Client: The target is an HTH crp-type domain-containing protein from Pseudomonadota.

Its sequence is: MAAGDRVATVPERMADHWRAGIFPLLNLFLTMHRSLTEHEEMGPSVLLIYCTVCVGNIQKLMRERNVPDAFVATAVLPREWVVPMSRSAIAAATGLPRETVRRHVGHLIDQGLLIEDPRGGVTIVPGAIQDRGYEPLLEKLLTEFARTGEALLRAGVIEVKPGG

The starting minibinder is: GLKPGRFKYYDIDELKEWLGFARSMRALARILKPAMVAFMKEEGNSEEDIKEDSDRVDESEKGFSALIEDLEEAIKQRQ

Computed backbone of the complex, before any changes:
């Protein structure tokens, strides 16, 4: 796949062969949910909250695209680069009731998966990616995603289009 | 479930919600497998590709089945 190439859907193939698109996606959906919930033994609402905090902590940094190359490769970000997420922000982002968020955030802190930040709100515990086996989990999930992409390419419901 | 404290941070209503989710996911896996396998055969996919994809659905079904058993036991113990 050359630089500038894009992966695109093939609408006519989807219209005639929609099962060719949906079956690999459903298989991936099942695999991802099982793998994620089993890794930390989280129920679906707790997992949603945890993932939301992971993204929220770095979303401003990623949007601004001012991250030095060294920090992009750094496994543990400096604390000043991580923005804590308030419980209100988590509830707004997840759509979960505020009391549900408050209770589960409290439990995640008790489990050592989130920490209260002095600036207000919560962050992922520094070093969690390395300490809790998230790197091999991510490799597994990326492998399954790649297999799904191959299945969709073989089925002709997505294709690689030359750049430009 | 069977281990002490596995579900200690969840009240019974939360365990029931998780159980409902796990049952729905298992049901999805059970419906998906035969439909996907039949479709892949008709499309001429290799037996190796069919086995690989169907094994992943089986792993999901088995994982949710084990979780369902643990959740059912945890709920029973609290009632």
């Amino acid at each position: 796949m050359a630089a500038g190439d894009r992966v695109a859907t093939v609408p006519e193939r989807m219209a005639d062969h929609w099962r060719a698109g949906i079956f690999p996606l459903l298989n991936l959906f099942l695999t991802m949910h099982r793998s994620l919930t089993e890794h930390e033994e989280m129920g679906p609402s707790v997992l949603l909250i945890y993932c939301t905090v992971c993204v929220g902590n770095i979303q401003k940094l990623m949007r601004e695209r001012n991250v030095p190359d060294a920090f992009v490769a750094t496994a543990v970000l400096p604390r000043e680069w991580v923005v804590p997420m308030s419980r209100s922000a988590i509830a707004a982002a997840t759509g979960l009731p505020r009391e549900t968020v408050r209770r589960h955030v409290g439990h995640l802190i008790d489990q050592g998966l989130l920490i209260e930040d002095p600036r207000g709100g919560v962050t992922i515990v520094p070093g969690a990616i390395q300490d809790r086996g998230y790197e091999p989990l991510l490799e597994k999930l990326l492998t399954e995603f790649a297999r799904t992409g191959e299945a969709l390419l073989r089925a002709g419901v997505i294709e690689v289009k030359p750049g430009g | 479930g069977l281990k002490p404290g596995r579900f200690k941070y969840y009240d019974i209503d939360e365990l029931k919600e998780w159980l409902g989710f796990a049952r729905s996911m298992r049901a999805l896996a059970r419906i998906l497998k035969p439909a996907m396998v039949a479709f892949m055969k008709e499309e001429g996919n290799s037996e190796e590709d069919i086995k690989e994809d169907s094994d992943r659905v089986d792993e999901s079904e088995k994982g949710f089945s084990a979780l369902i058993e643990d959740l059912e036991e945890a709920i029973k113990q609290r009632q």

Where does it sit?

Consultant: On a mostly helical site. The binder's first helix runs from target F23 past L30 to P44, its opening loop reaches target E41 and H107, and its second helix faces target N27 and R34. All structures and outcomes here are computed, with none measured experimentally.

Client: Call the best binder so far the parent. Which way do E14D and W18F shift affinity?

Consultant: Upward; predicted affinity rises, and this variant becomes the parent. In the first helix, the shorter D14 keeps the salt bridge to target R103. F18 covers target E41 through P44, as tryptophan does, and adds T37. Binder Y10 gains a hydrogen bond to target E41's backbone, and binder E17 meets target P44. The smaller ring may seat better, but neither mutation is tested alone.

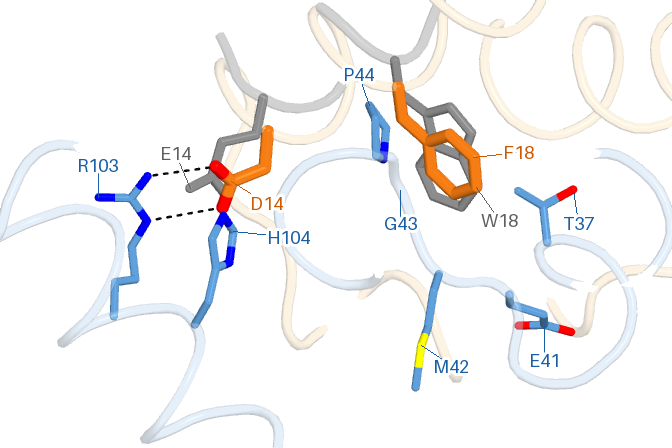
E14D and W18F near target T37, P44 and R103, with old side chains gray, new ones orange and target residues blue. Each close-up shows one of several predicted models, with close polar atoms joined by dashes; the description keeps to bonds found in a majority of the models.

Client: Are G1R, A35Y and D53N harmful or helpful?

Consultant: Very harmful, by prediction. Loop position 1 has no lasting contact either way, N53 keeps the backbone hydrogen bond with target N27, and Y35 leans on target F23, which alanine only grazes. These contacts don't explain the loss.

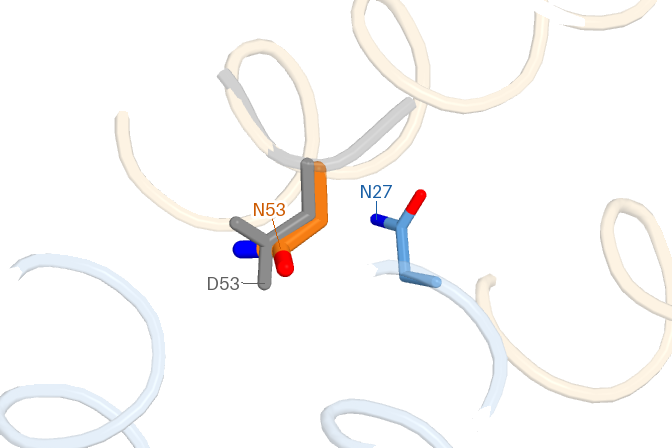
D53N beside target N27.

Client: If Y9R, F18E and L28R were the only differences from the parent, would binding remain the same?

Consultant: No, it is expected to fall sharply. In the parent, Y9 rests against target H107, D110 and Q111, F18 against the stretch around target M42, and L28 against target F29 and L30. Charged replacements probably suit this packing poorly, though the variant cannot be placed reliably.

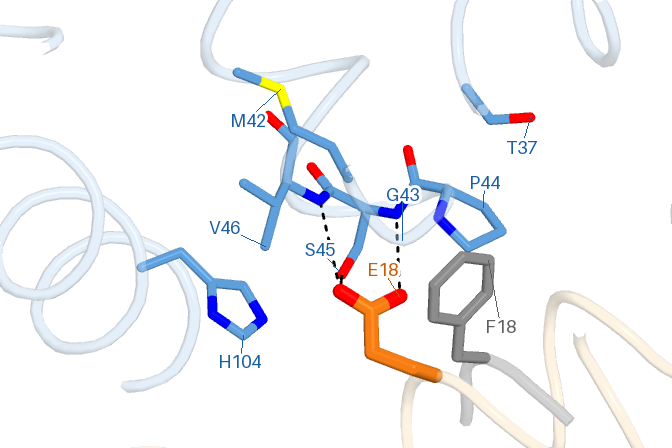
F18E with target T37, M42 and P44.

Client: Does binding survive Y9Q and F18L intact?

Consultant: No, predicted binding weakens greatly, and the binder's placement is again uncertain. These replacements are uncharged, which suggests that one or both aromatic rings matter for their broad packing surfaces.

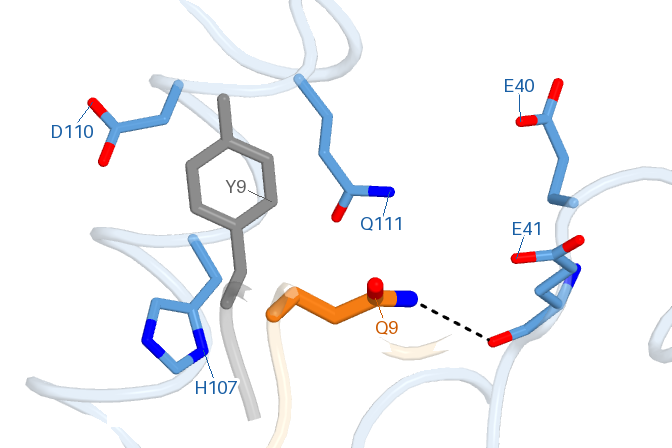
Y9Q with target H107, D110 and Q111.

Client: Is the S60N variant worse at binding than the parent?

Consultant: Yes, it is modelled as worse. On the second helix, serine hydrogen-bonds to target R34. Asparagine bonds to target T31 too and presses against L30, while binder A29 loses its contact with that leucine. The amide may disturb nearby packing enough to outweigh the added bond.

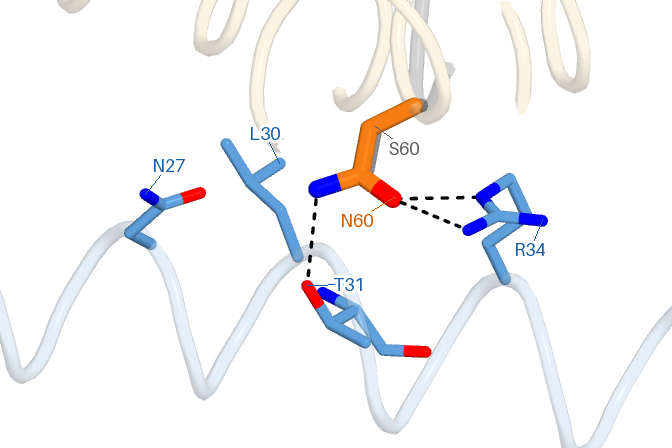
S60N among target L30, T31 and R34.

Client: In which direction does A35E move affinity?

Consultant: Upward; computed affinity rises, and E35 is carried forward. Like alanine, this first-helix glutamate only brushes target F23, so direct contacts leave the gain unexplained.

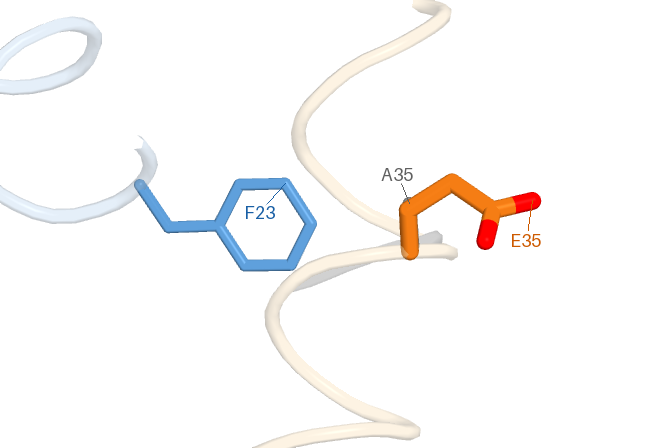
A35E next to target F23.

Client: Do N45Y, R56M and S60D hurt or help?

Consultant: Neither, according to the prediction, so the parent stays. Loop residue 45 trades a light touch on target R154 for others on A20 and A155. M56 gives up the salt bridge to target E144 and lies against N27 and T31, while D60 gains a salt bridge to target R34 and hydrogen bonds to T31. The changes may cancel, or each may matter little.

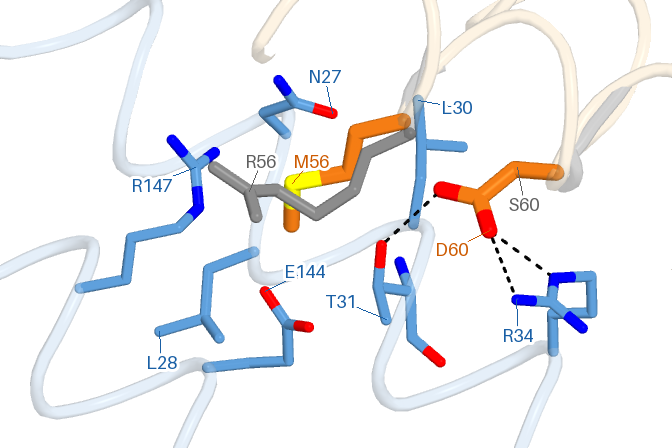
R56M and S60D with target N27, T31, R34 and E144.

Client: With only F18W, V57A and S60Y changed, would binding stay the same?

Consultant: No, it is predicted to drop steeply. W18 loses target T37, A57 loses a faint contact with target N27, and Y60 sets a bulky ring against target T31 and R34. The contacts that binder Y10 and E17 gained alongside F18 also vanish. That fits a preference for phenylalanine, though the blame may be shared.

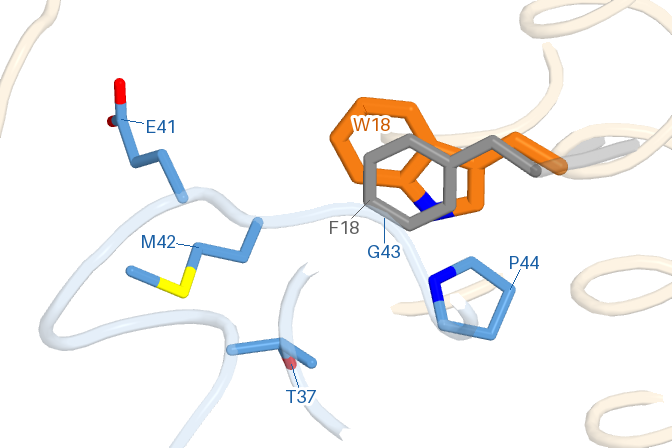
F18W by target T37 and E41 through P44.

Client: Does binding come through R6H and E35M intact?

Consultant: No, modelled binding is much weaker. In the opening loop, H6 still touches target E41 but lacks arginine's salt bridge, as suits a shorter, mostly neutral side chain. M35 sits more fully against target F23. Losing either charge could be responsible.

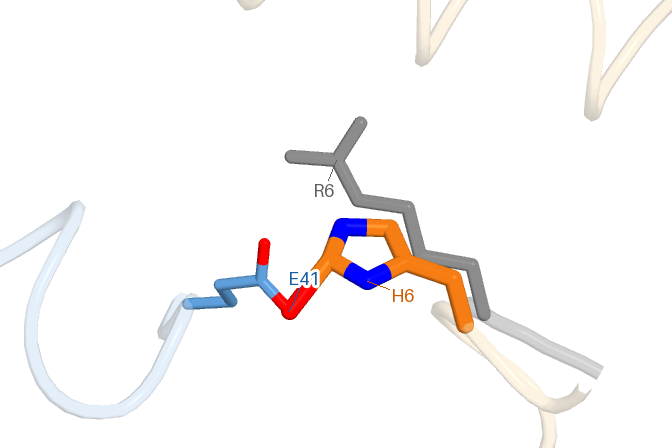
R6H beside target E41.

Client: Does the A29Y variant bind worse than the parent?

Consultant: Yes, far worse in the prediction. This first-helix alanine tucks against target L30, probably leaving no room for a tyrosine. That is an inference, since the variant has no dependable bound arrangement.

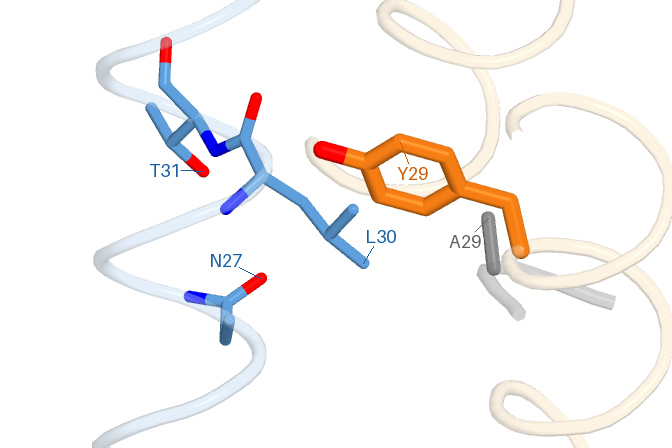
A29Y with target N27, L30 and T31.

Client: Where do D11N, F21H and N45Y take affinity?

Consultant: Upward; affinity is expected to rise, and all three enter the parent. Loop residue N11 gives up a salt bridge to target R103, and Y45 skims target A20 and A155. H21 keeps phenylalanine's packing against target H33 and P44, and its polar ring adds a hydrogen bond to H33. That bond is a plausible cause, but no variant isolates it.

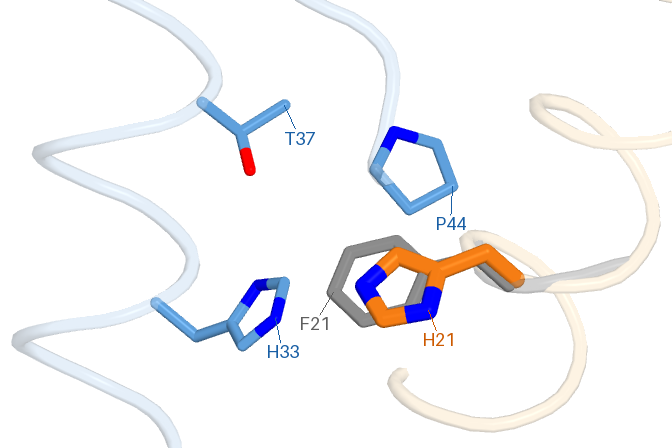
F21H near target H33, T37 and P44.

Client: Is E59K harmful or helpful?

Consultant: Neither, apparently; predicted binding is similar, and the parent keeps E59. Either side chain only grazes target R34 from the second helix, which may be why reversing the charge matters so little.

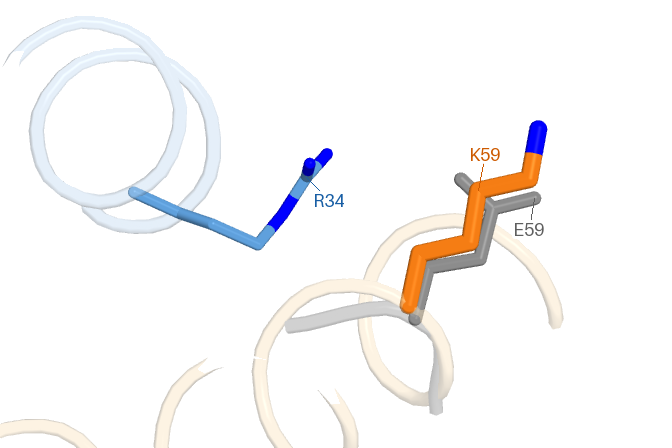
E59K next to target R34.

Client: If F18Y, H21F and Y45S were the only differences, would binding hold steady?

Consultant: No, computed binding decreases. Y18 hydrogen-bonds to the backbone of target M42 but lets go of T37 and E41. F21 cannot make histidine's bond to target H33, and S45 has no stable contact. Any of these losses could contribute.

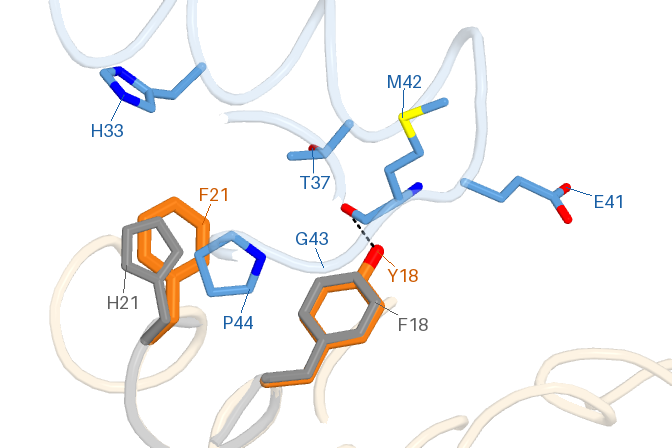
F18Y and H21F with target H33, T37, M42 and P44.

Client: Does binding withstand Y9T, D14Y and E42M?

Consultant: No, it is predicted to weaken severely. T9 holds target Q111 but loses H107 and D110, and M42 loses a slight contact with target R19. Y14 swaps the salt bridge to target R103 for contacts with G43, V46 and H104. Binder Y10 meanwhile loses target G43 and V46, so the new ring may be displacing it.

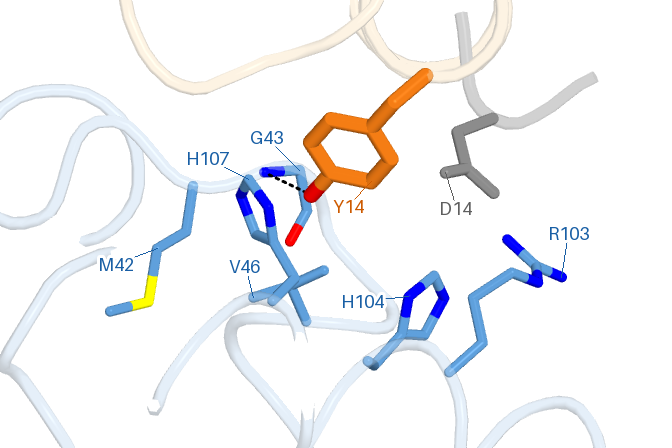
D14Y among target G43, V46, R103 and H104.

Client: Is the variant with F18Y and S60N a poorer binder than the parent?

Consultant: Yes, poorer as modelled. Y18 again loses target T37 and E41, while N60 again bonds to target T31 and R34 as binder A29 leaves target L30. S60N is already unfavorable alone, so the tyrosine's share is uncertain.

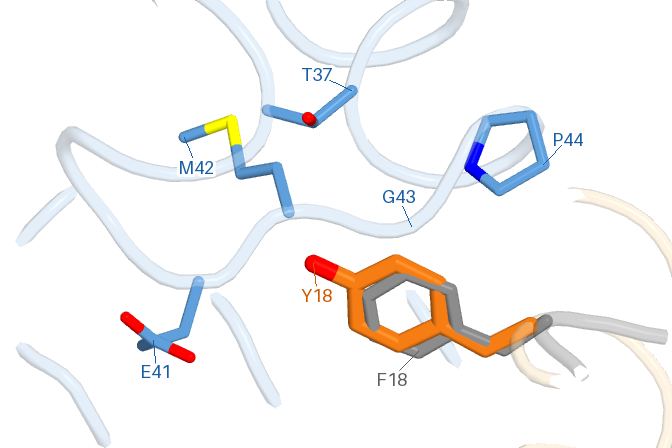
F18Y by target T37, E41 and M42.

Client: Which way does R56M alone shift affinity?

Consultant: Neither way; predicted affinity is about unchanged, and the parent stands. Methionine's packing against target N27 and T31 may make up for the lost salt bridge to E144. Binder A29 loses target L30 here too, so that loss alone probably doesn't explain the S60N result.

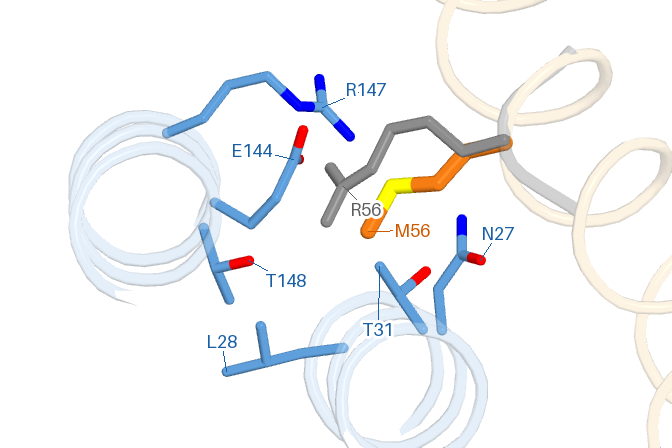
R56M with target N27, T31 and E144.

Client: Which design is best overall?

Consultant: The one carrying D11N, E14D, W18F, F21H, A35E and N45Y. It is predicted to bind far better than the start, with a confidently modelled interface.

Its sequence is: GLKPGRFKYYNIDDLKEFLGHARSMRALARILKPEMVAFMKEEGYSEEDIKEDSDRVDESEKGFSALIEDLEEAIKQRQ

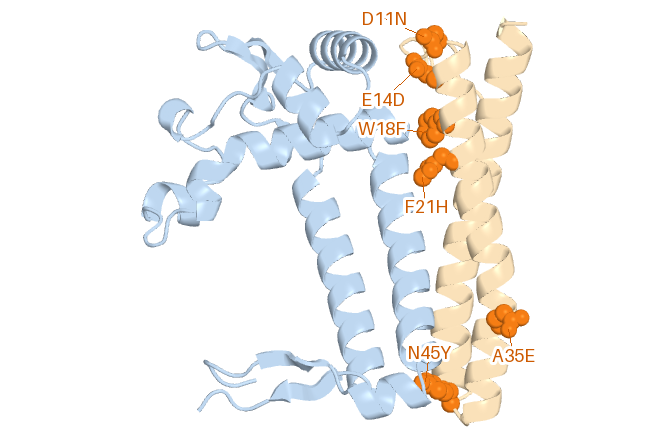
The final complex, with the target pale blue, the binder pale orange and side chains that differ from the start as orange spheres.

Client: What does this target want from a binder?

Consultant: The predictions favor a first helix with a largely nonpolar face. Binder M25, L28, A29, L32, M36 and F39 cover the surface around target F23, F29 and L30, although most of these are never varied. Position 29 seems to need a small side chain, and glutamate beats alanine at 35.

Earlier in that helix, the favored set is phenylalanine at 18 against target T37 and E41 through P44, histidine at 21 bonding to target H33, and aspartate at 14 paired with target R103. In the opening loop, it is arginine at 6 for target E41, and tyrosines at 9 and 10 for the patches around target H107 and G43. This evidence comes from contacts and combined mutations, so individual contributions are uncertain.

Binder positions 56 and 59 tolerate the changes tried. The predictions argue directly against tyrosine at 29 and asparagine at 60. More tentatively, they argue against removing the rings at 9 and 18, enlarging F18, charging L28, or placing large uncharged side chains at 14 or 35. Added hydrogen bonds alone are no assurance of better predicted binding.